# Designing a minibinder against acyl-CoA thioester hydrolase YbgC

The target is the acyl-CoA thioester hydrolase YbgC from Rhodospirillales.

Target sequence: MTELSGRWDGVAHLLPLRVYYADTDAGGVVYHATYLAFAERARTEMTRLMGLDQVRLRAEKGLLFAVRSCEIDFLRPARLDDPLTVRSALTHLGGASMHVLQTISRGEEELVRLVVRLVCMTETAKAARIPDDLRARFQAYLTQGTE

Starting binder sequence: EEEHMKRKLTADGIEVEVEVEGDTVIIITPNGEEFEFTVDLEELNAFEIVFIDPKTGELVYALVVIYRDSNGNIRARLAILKRKKLR

Computed backbone of the complex, before any changes:
């Protein structure tokens, strides 16, 4: 298992991160937009482990996954040198879309919660169906027992 | 009178329309797409939306922040996080 791509906790994905100087303002507090970058990195590694080769998907089928929207709750700040974990869970898988619930935590303390809606699209930004083989791989990680 | 706010926000040549009514926010993009979210005005809310800039054809990643200021007024701010060409 490679530490670069994180690891699985059931069907949820965990990516460890450290807050560096580049992530923070002068007061040592992480910029709001930086949490989006942490979340995007985690989604990239999660989908890589699920079998998504983004470069190959684009080159061979002219398709890519992109964020359509993201709702973010900033509950508590992260600060310089904090060890963080990004937990990502696939909560919805449609024909062209998927939703990912992400939390960024410091130990047991939840700092930021993100609800991300992703869409499979063409290079002209038209929604496109997720290829069947890739969809089957994603289906195996869909969160079960939702409320 | 119910809590309501409607504003046009501009950043980096991008204009979005934001309407907040009760606990609902609607964001309308320059290409006419609508995004609907639930908002809790007692907290800091942020919404990332991604849409095509009709002037350039680029994907625009926009962040809309909605909050209640210290005077009780509903405020919204727009930041453009990045742009991506698809070709």
């Amino acid at each position: 298992m490679t530490e670069l791509s994180g690891r699985w906790d059931g069907v949820a994905h965990l990516l460890p991160l450290r807050v560096y100087y580049a992530d923070t303002d002068a007061g040592g507090v992480v910029y709001h937009a930086t949490y989006l970058a942490f979340a995007e990195r985690a989604r990239t590694e999660m989908t890589r482990l699920m079998g998504l080769d983004q470069v190959r998907l684009r080159a061979e089928k002219g398709l890519l996954f992109a964020v359509r929207s993201c709702e973010i709750d900033f509950l508590r700040p992260a600060r310089l040198d904090d060890p963080l974990t990004v937990r990502s869970a696939l909560t919805h898988l449609g024909g062209a879309s998927m939703h990912v619930l992400q939390t960024i935590s410091r130990g047991e303390e939840e700092l930021v919660r993100l609800v991300v809606r992703l869409v499979c699209m063409t290079e002209t930004a038209k929604a496109a169906r997720i290829p069947d083989d890739l969809r089957a791989r994603f289906q195996a990680y869909l969160t079960q027992g939702t409320e | 009178e119910e809590e309501h706010m409607k504003r046009k926000l501009t950043a980096d040549g991008i204009e979005v329309e934001v309407e907040v009514e009760g606990d609902t926010v609607i964001i309308i993009t320059p290409n006419g797409e609508e995004f609907e979210f639930t908002v809790d005005l007692e907290e800091l809310n942020a919404f990332e939306i991604v849409f095509i800039d009709p002037k350039t054809g680029e994907l625009v990643y926009a962040l809309v922040v909605i909050y209640r200021d210290s005077n009780g007024n509903i405020r919204a701010r727009l930041a453009i996080l990045k742009r991506k060409k698809l070709r």

All structures and binding effects described here are model predictions, not experimental findings.

## The paired strands and their neighbors

The starting binder is our first reference, and we begin with A46L. Binder A46 sits in a strand, makes a backbone hydrogen bond with target I72, and rests against I72 and F74. As far as predicted binding goes, A46L is highly detrimental. The model cannot place this design reliably, perhaps because leucine is too bulky where the backbones meet.

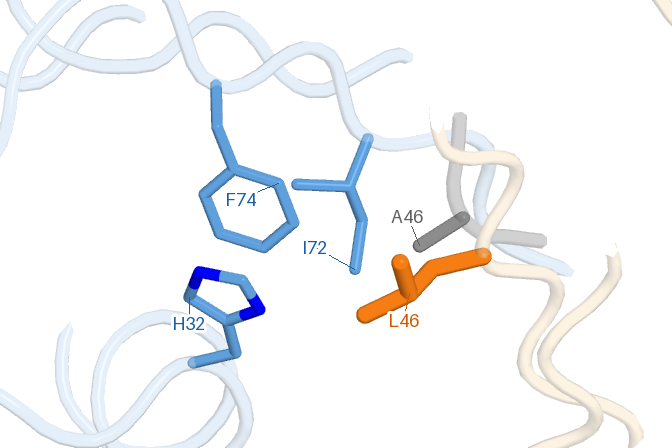
A46L beside target H32, I72 and F74, with the old side chain gray, the new one orange and target residues blue. These views use one predicted model apiece and draw its polar contacts as dashes; the discussion ignores those that don't recur across predictions.

The next mutation is E33M, on an adjacent binder strand, where E33 forms a salt bridge with target R68. Our model suggests that E33M greatly hinders recognition of the target. No dependable binding mode emerges. Methionine is uncharged, so losing the attraction to arginine is a likely cause.

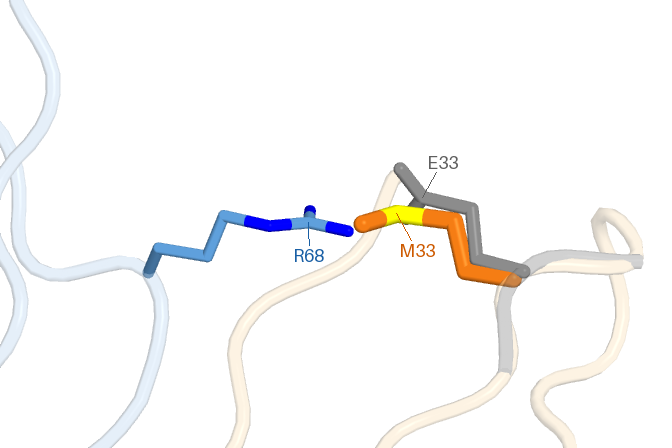
E33M, overlaid on the reference pose, with target R68.

L63E changes a binder strand residue that only grazes target L36 and I72. Placed in the reference, it seems very unfavorable to predicted binding. The docking becomes uncertain, possibly because a carboxylate is costly to bury near these hydrophobic side chains.

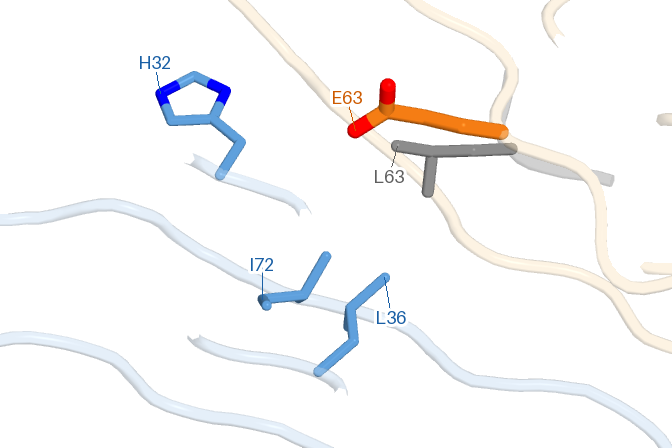
L63E with target H32, L36 and I72.

## The binder strand near target E40

K84L replaces a binder lysine that has no persistent contact with the target. Here's what K84L does in the model: it raises affinity. The leucine makes no lasting contact either, so the interface contacts do not explain the gain. This design becomes the reference.

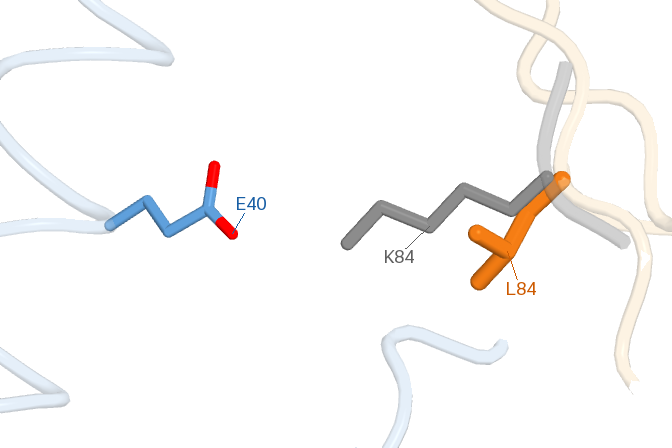
K84L with target E40.

Two positions back along the same strand, we evaluate K82L. Binder K82 forms a salt bridge with target E40. This design is predicted to bind much more weakly than the reference, and its placement is unreliable. Leucine cannot pair with glutamate, which probably explains why the same swap fares so differently at positions 82 and 84.

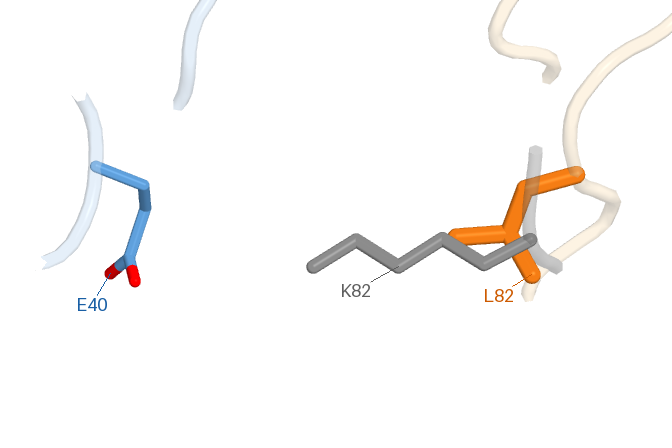
K82L with target E40.

## Along the target's strand, from V67 to F74

A46Q puts a polar side chain in place of the binder alanine lying against target I72 and F74. For predicted binding, A46Q is severely detrimental. The model finds no convincing arrangement for the complex. Glutamine and leucine differ in polarity but both exceed alanine in size, which points to crowding.

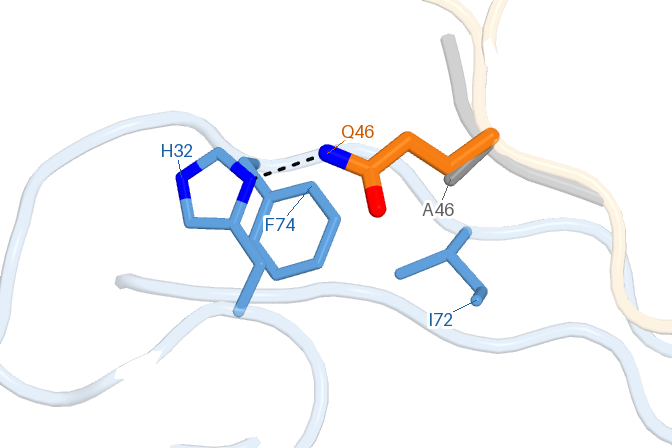
A46Q with target H32, I72 and F74.

Off to one side, L59Q alters a binder strand residue that brushes target M121 and A125. Our model suggests that L59Q strongly hinders recognition. Q59 still skims M121 but no longer reaches A125, while binder L44 gains a backbone hydrogen bond with target F74. These small shifts do not readily explain so large a loss.

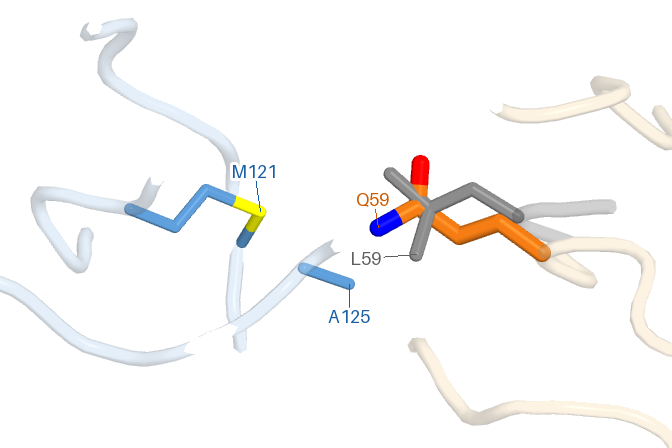
L59Q with target M121 and A125.

Next comes V50D. Binder V50 nestles against target V67 and R68 and hydrogen bonds to R68 through its backbone. In the reference, this mutation appears highly unfavorable to computed binding. The design has no well-defined position on the target. Aspartate is a poor strand former and cannot replace valine's hydrophobic contact, so it may loosen the pairing.

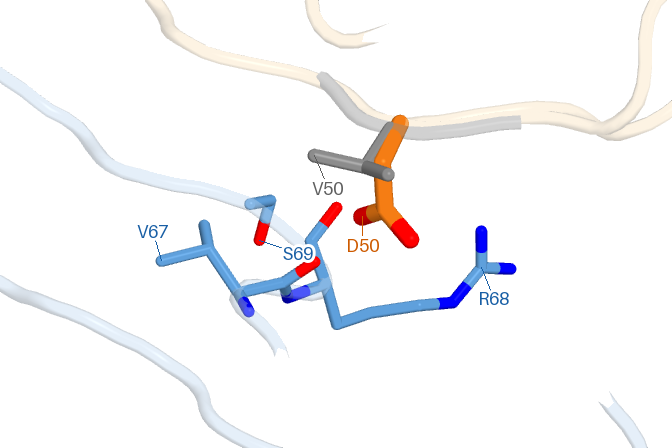
V50D, overlaid on the reference pose, with target V67, R68 and S69.

E33W puts a large aromatic ring where the binder's glutamate pairs with target R68. The predicted effect on this binder is a sharp drop in affinity. Again the docking is unresolved. Tryptophan can stack against arginine, but here that apparently does not substitute for a negative charge.

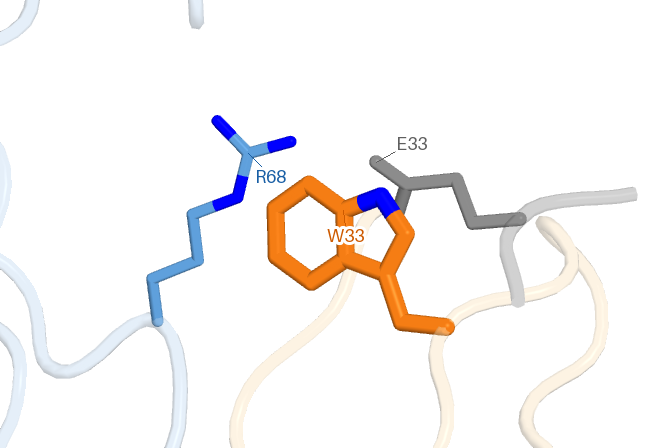
E33W with target R68.

We then evaluate E33D, which shortens that same partner of target R68 by one carbon. This design is expected to bind about as strongly as the reference. D33 keeps the salt bridge, and a like-charge approach between binder E43 and target D73 disappears. Together, the variants at position 33 suggest that charge matters more than exact length. The reference keeps E33.

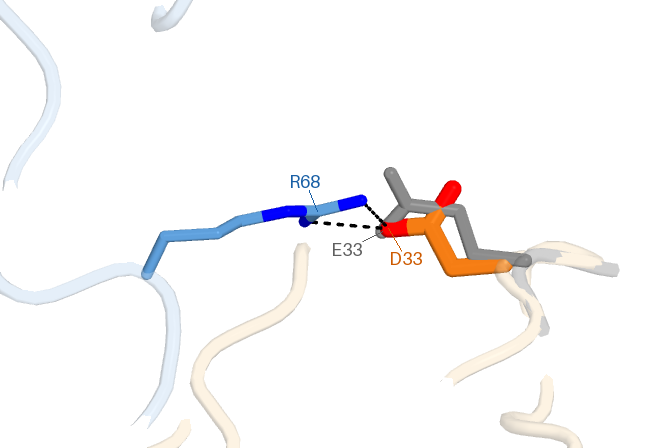
E33D with target R68.

A46G removes the binder methyl group that leans on target I72 and F74. As far as predicted binding goes, A46G is highly beneficial. G46 gives up that packing but keeps the backbone hydrogen bond with I72, and binder L44 gains one with target F74.

Glycine usually destabilizes strands, but here it may let the backbones settle closer, consistent with the poor results for leucine and glutamine. The L44 bond also appeared with L59Q, so it alone does not guarantee improvement. The reference now carries K84L and A46G.

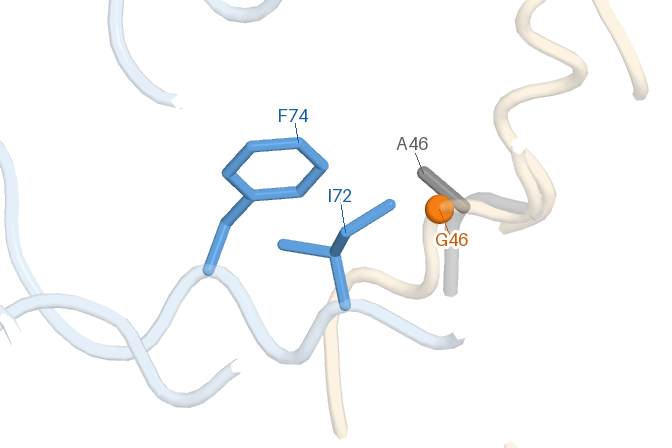
A46G with target I72 and F74.

## The binder's tail and the contacts around target S69

L86W enlarges a residue in the binder's C-terminal loop. L86 hydrogen bonds to target R58 through its backbone and lies against E123 and A125. Our model suggests that L86W hinders recognition. W86 spreads over target L64, M121, E123, T124 and A125 and hydrogen bonds to the E123 backbone, but the R58 bond is gone. The ring may displace the tail, at a cost that broader contact does not repay.

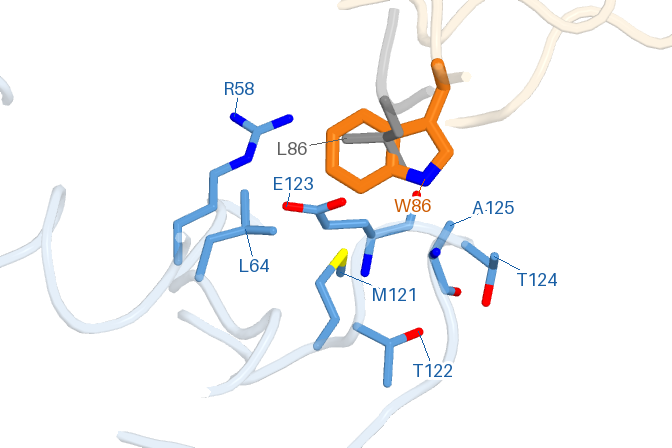
L86W with target R58, L64 and M121 through A125.

V50D is now tested in the reference that contains G46, where binder V50 touches target V67 and pairs with the R68 backbone. It seems strongly unfavorable to predicted binding. D50 turns up at a different target patch, hydrogen bonding with H92, S97 and the backbone from G95 to S97, and contacting G94. This relocation probably reflects disruption of the original pairing rather than a useful new site.

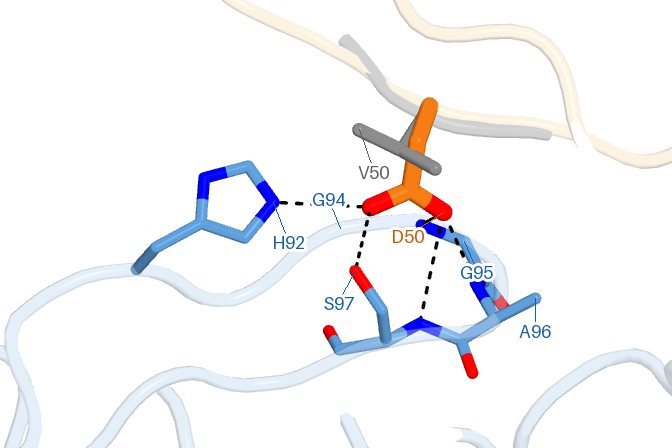
V50D, with the reference binder overlaid on the new pose, beside target H92 and G94 through S97.

F35T removes an aromatic ring from the binder strand that carries E33. F35 lies across target R68 and S69. In the model, the mutation lowers affinity substantially. T35 makes only glancing contact with S69, and is probably too small to cover the surface the ring did.

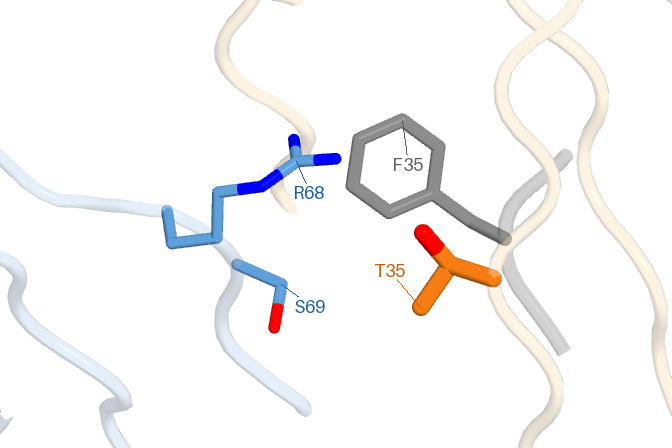
F35T with target R68 and S69.

Back in the tail, we evaluate L86E, replacing the binder leucine that contacts target R58, E123 and A125. This design is predicted to bind far more weakly than the reference. E86 merely brushes target T124. Binder L81 gains contact with target A33, but binder R87 comes close to the like-charged target R58. An acid near E123 may push the tail out of place.

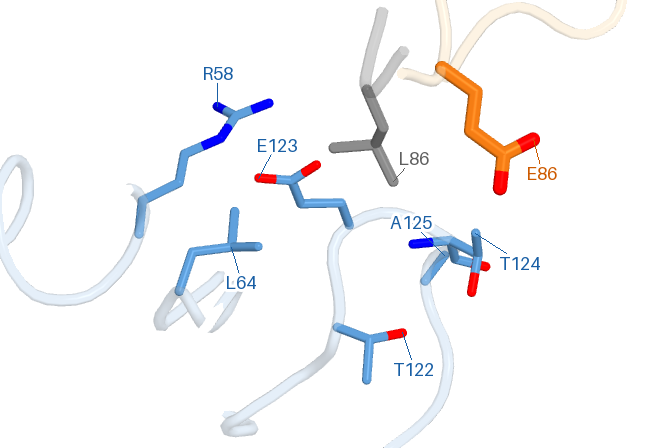
L86E with target R58, L64 and T122 through A125.

F47H changes the binder residue next to G46, whose ring rests on target E71. For computed binding, F47H is detrimental. H47 loses that packing and only grazes target C70. The smaller, more polar ring likely covers the glutamate's aliphatic stem less well.

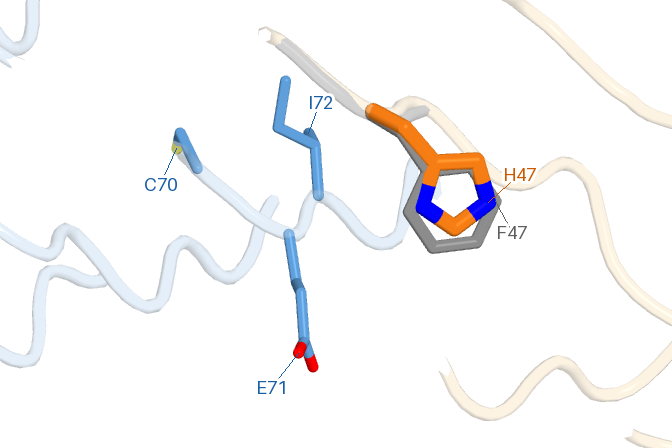
F47H with target C70, E71 and I72.

F35L keeps a hydrophobic side chain where the binder's phenylalanine meets target R68 and S69. Our model suggests that F35L hinders recognition, though less than F35T does. L35 holds no stable contact, and binder V50 loses its backbone hydrogen bond with R68. Both substitutions suggest that the broad, flat ring matters beyond hydrophobicity alone.

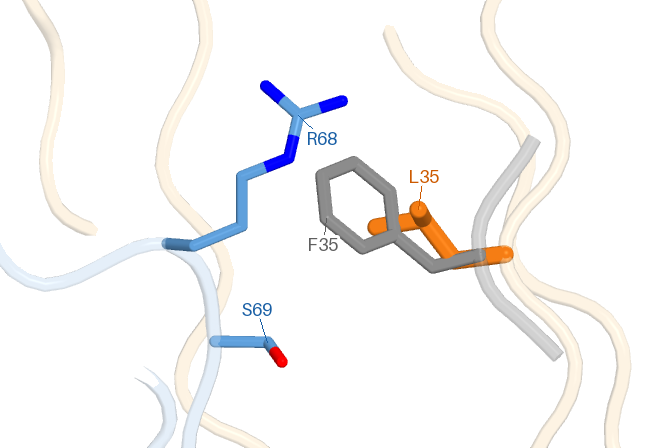
F35L with target R68 and S69.

## What the predictions favor at this interface

The best design carries K84L and A46G. It is predicted to bind far better than the starting binder, and the model is confident in its interface.

Final binder sequence: EEEHMKRKLTADGIEVEVEVEGDTVIIITPNGEEFEFTVDLEELNGFEIVFIDPKTGELVYALVVIYRDSNGNIRARLAILKRLKLR

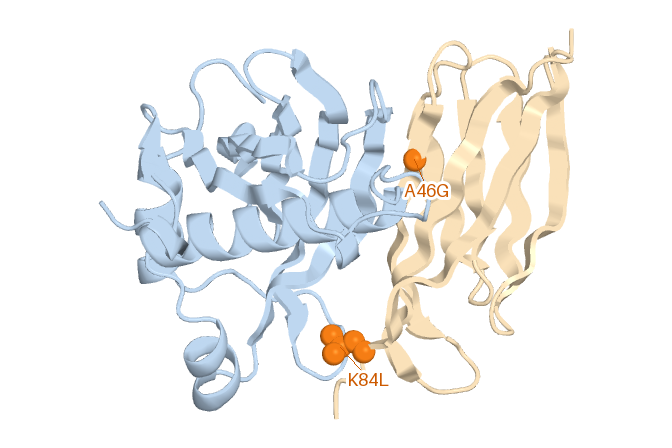
The final complex, with the target pale blue, the binder pale orange and the mutated positions as orange spheres.

The predictions favor a binder that extends the target's sheet, with binder L44, G46, E48 and V50 pairing through their backbones with target F74, I72, C70 and R68, respectively. Position 46 does best as glycine, and position 50 prefers valine to aspartate. Around this pairing, the model favors an acid at binder position 33 for target R68, lysine at 82 for target E40, and phenylalanine at 35 and 47 over target R68, S69 and E71. Binder F37 also covers S69 and E71, although it is untested.

Leucine is preferred at binder positions 59, 63 and 86, and also at 84 despite making no lasting target contact there. The changes to avoid, by these predictions, are bulk at 46 or 86, acids at 50, 63 or 86, smaller replacements for the rings at 35 and 47, and the loss of either salt bridge.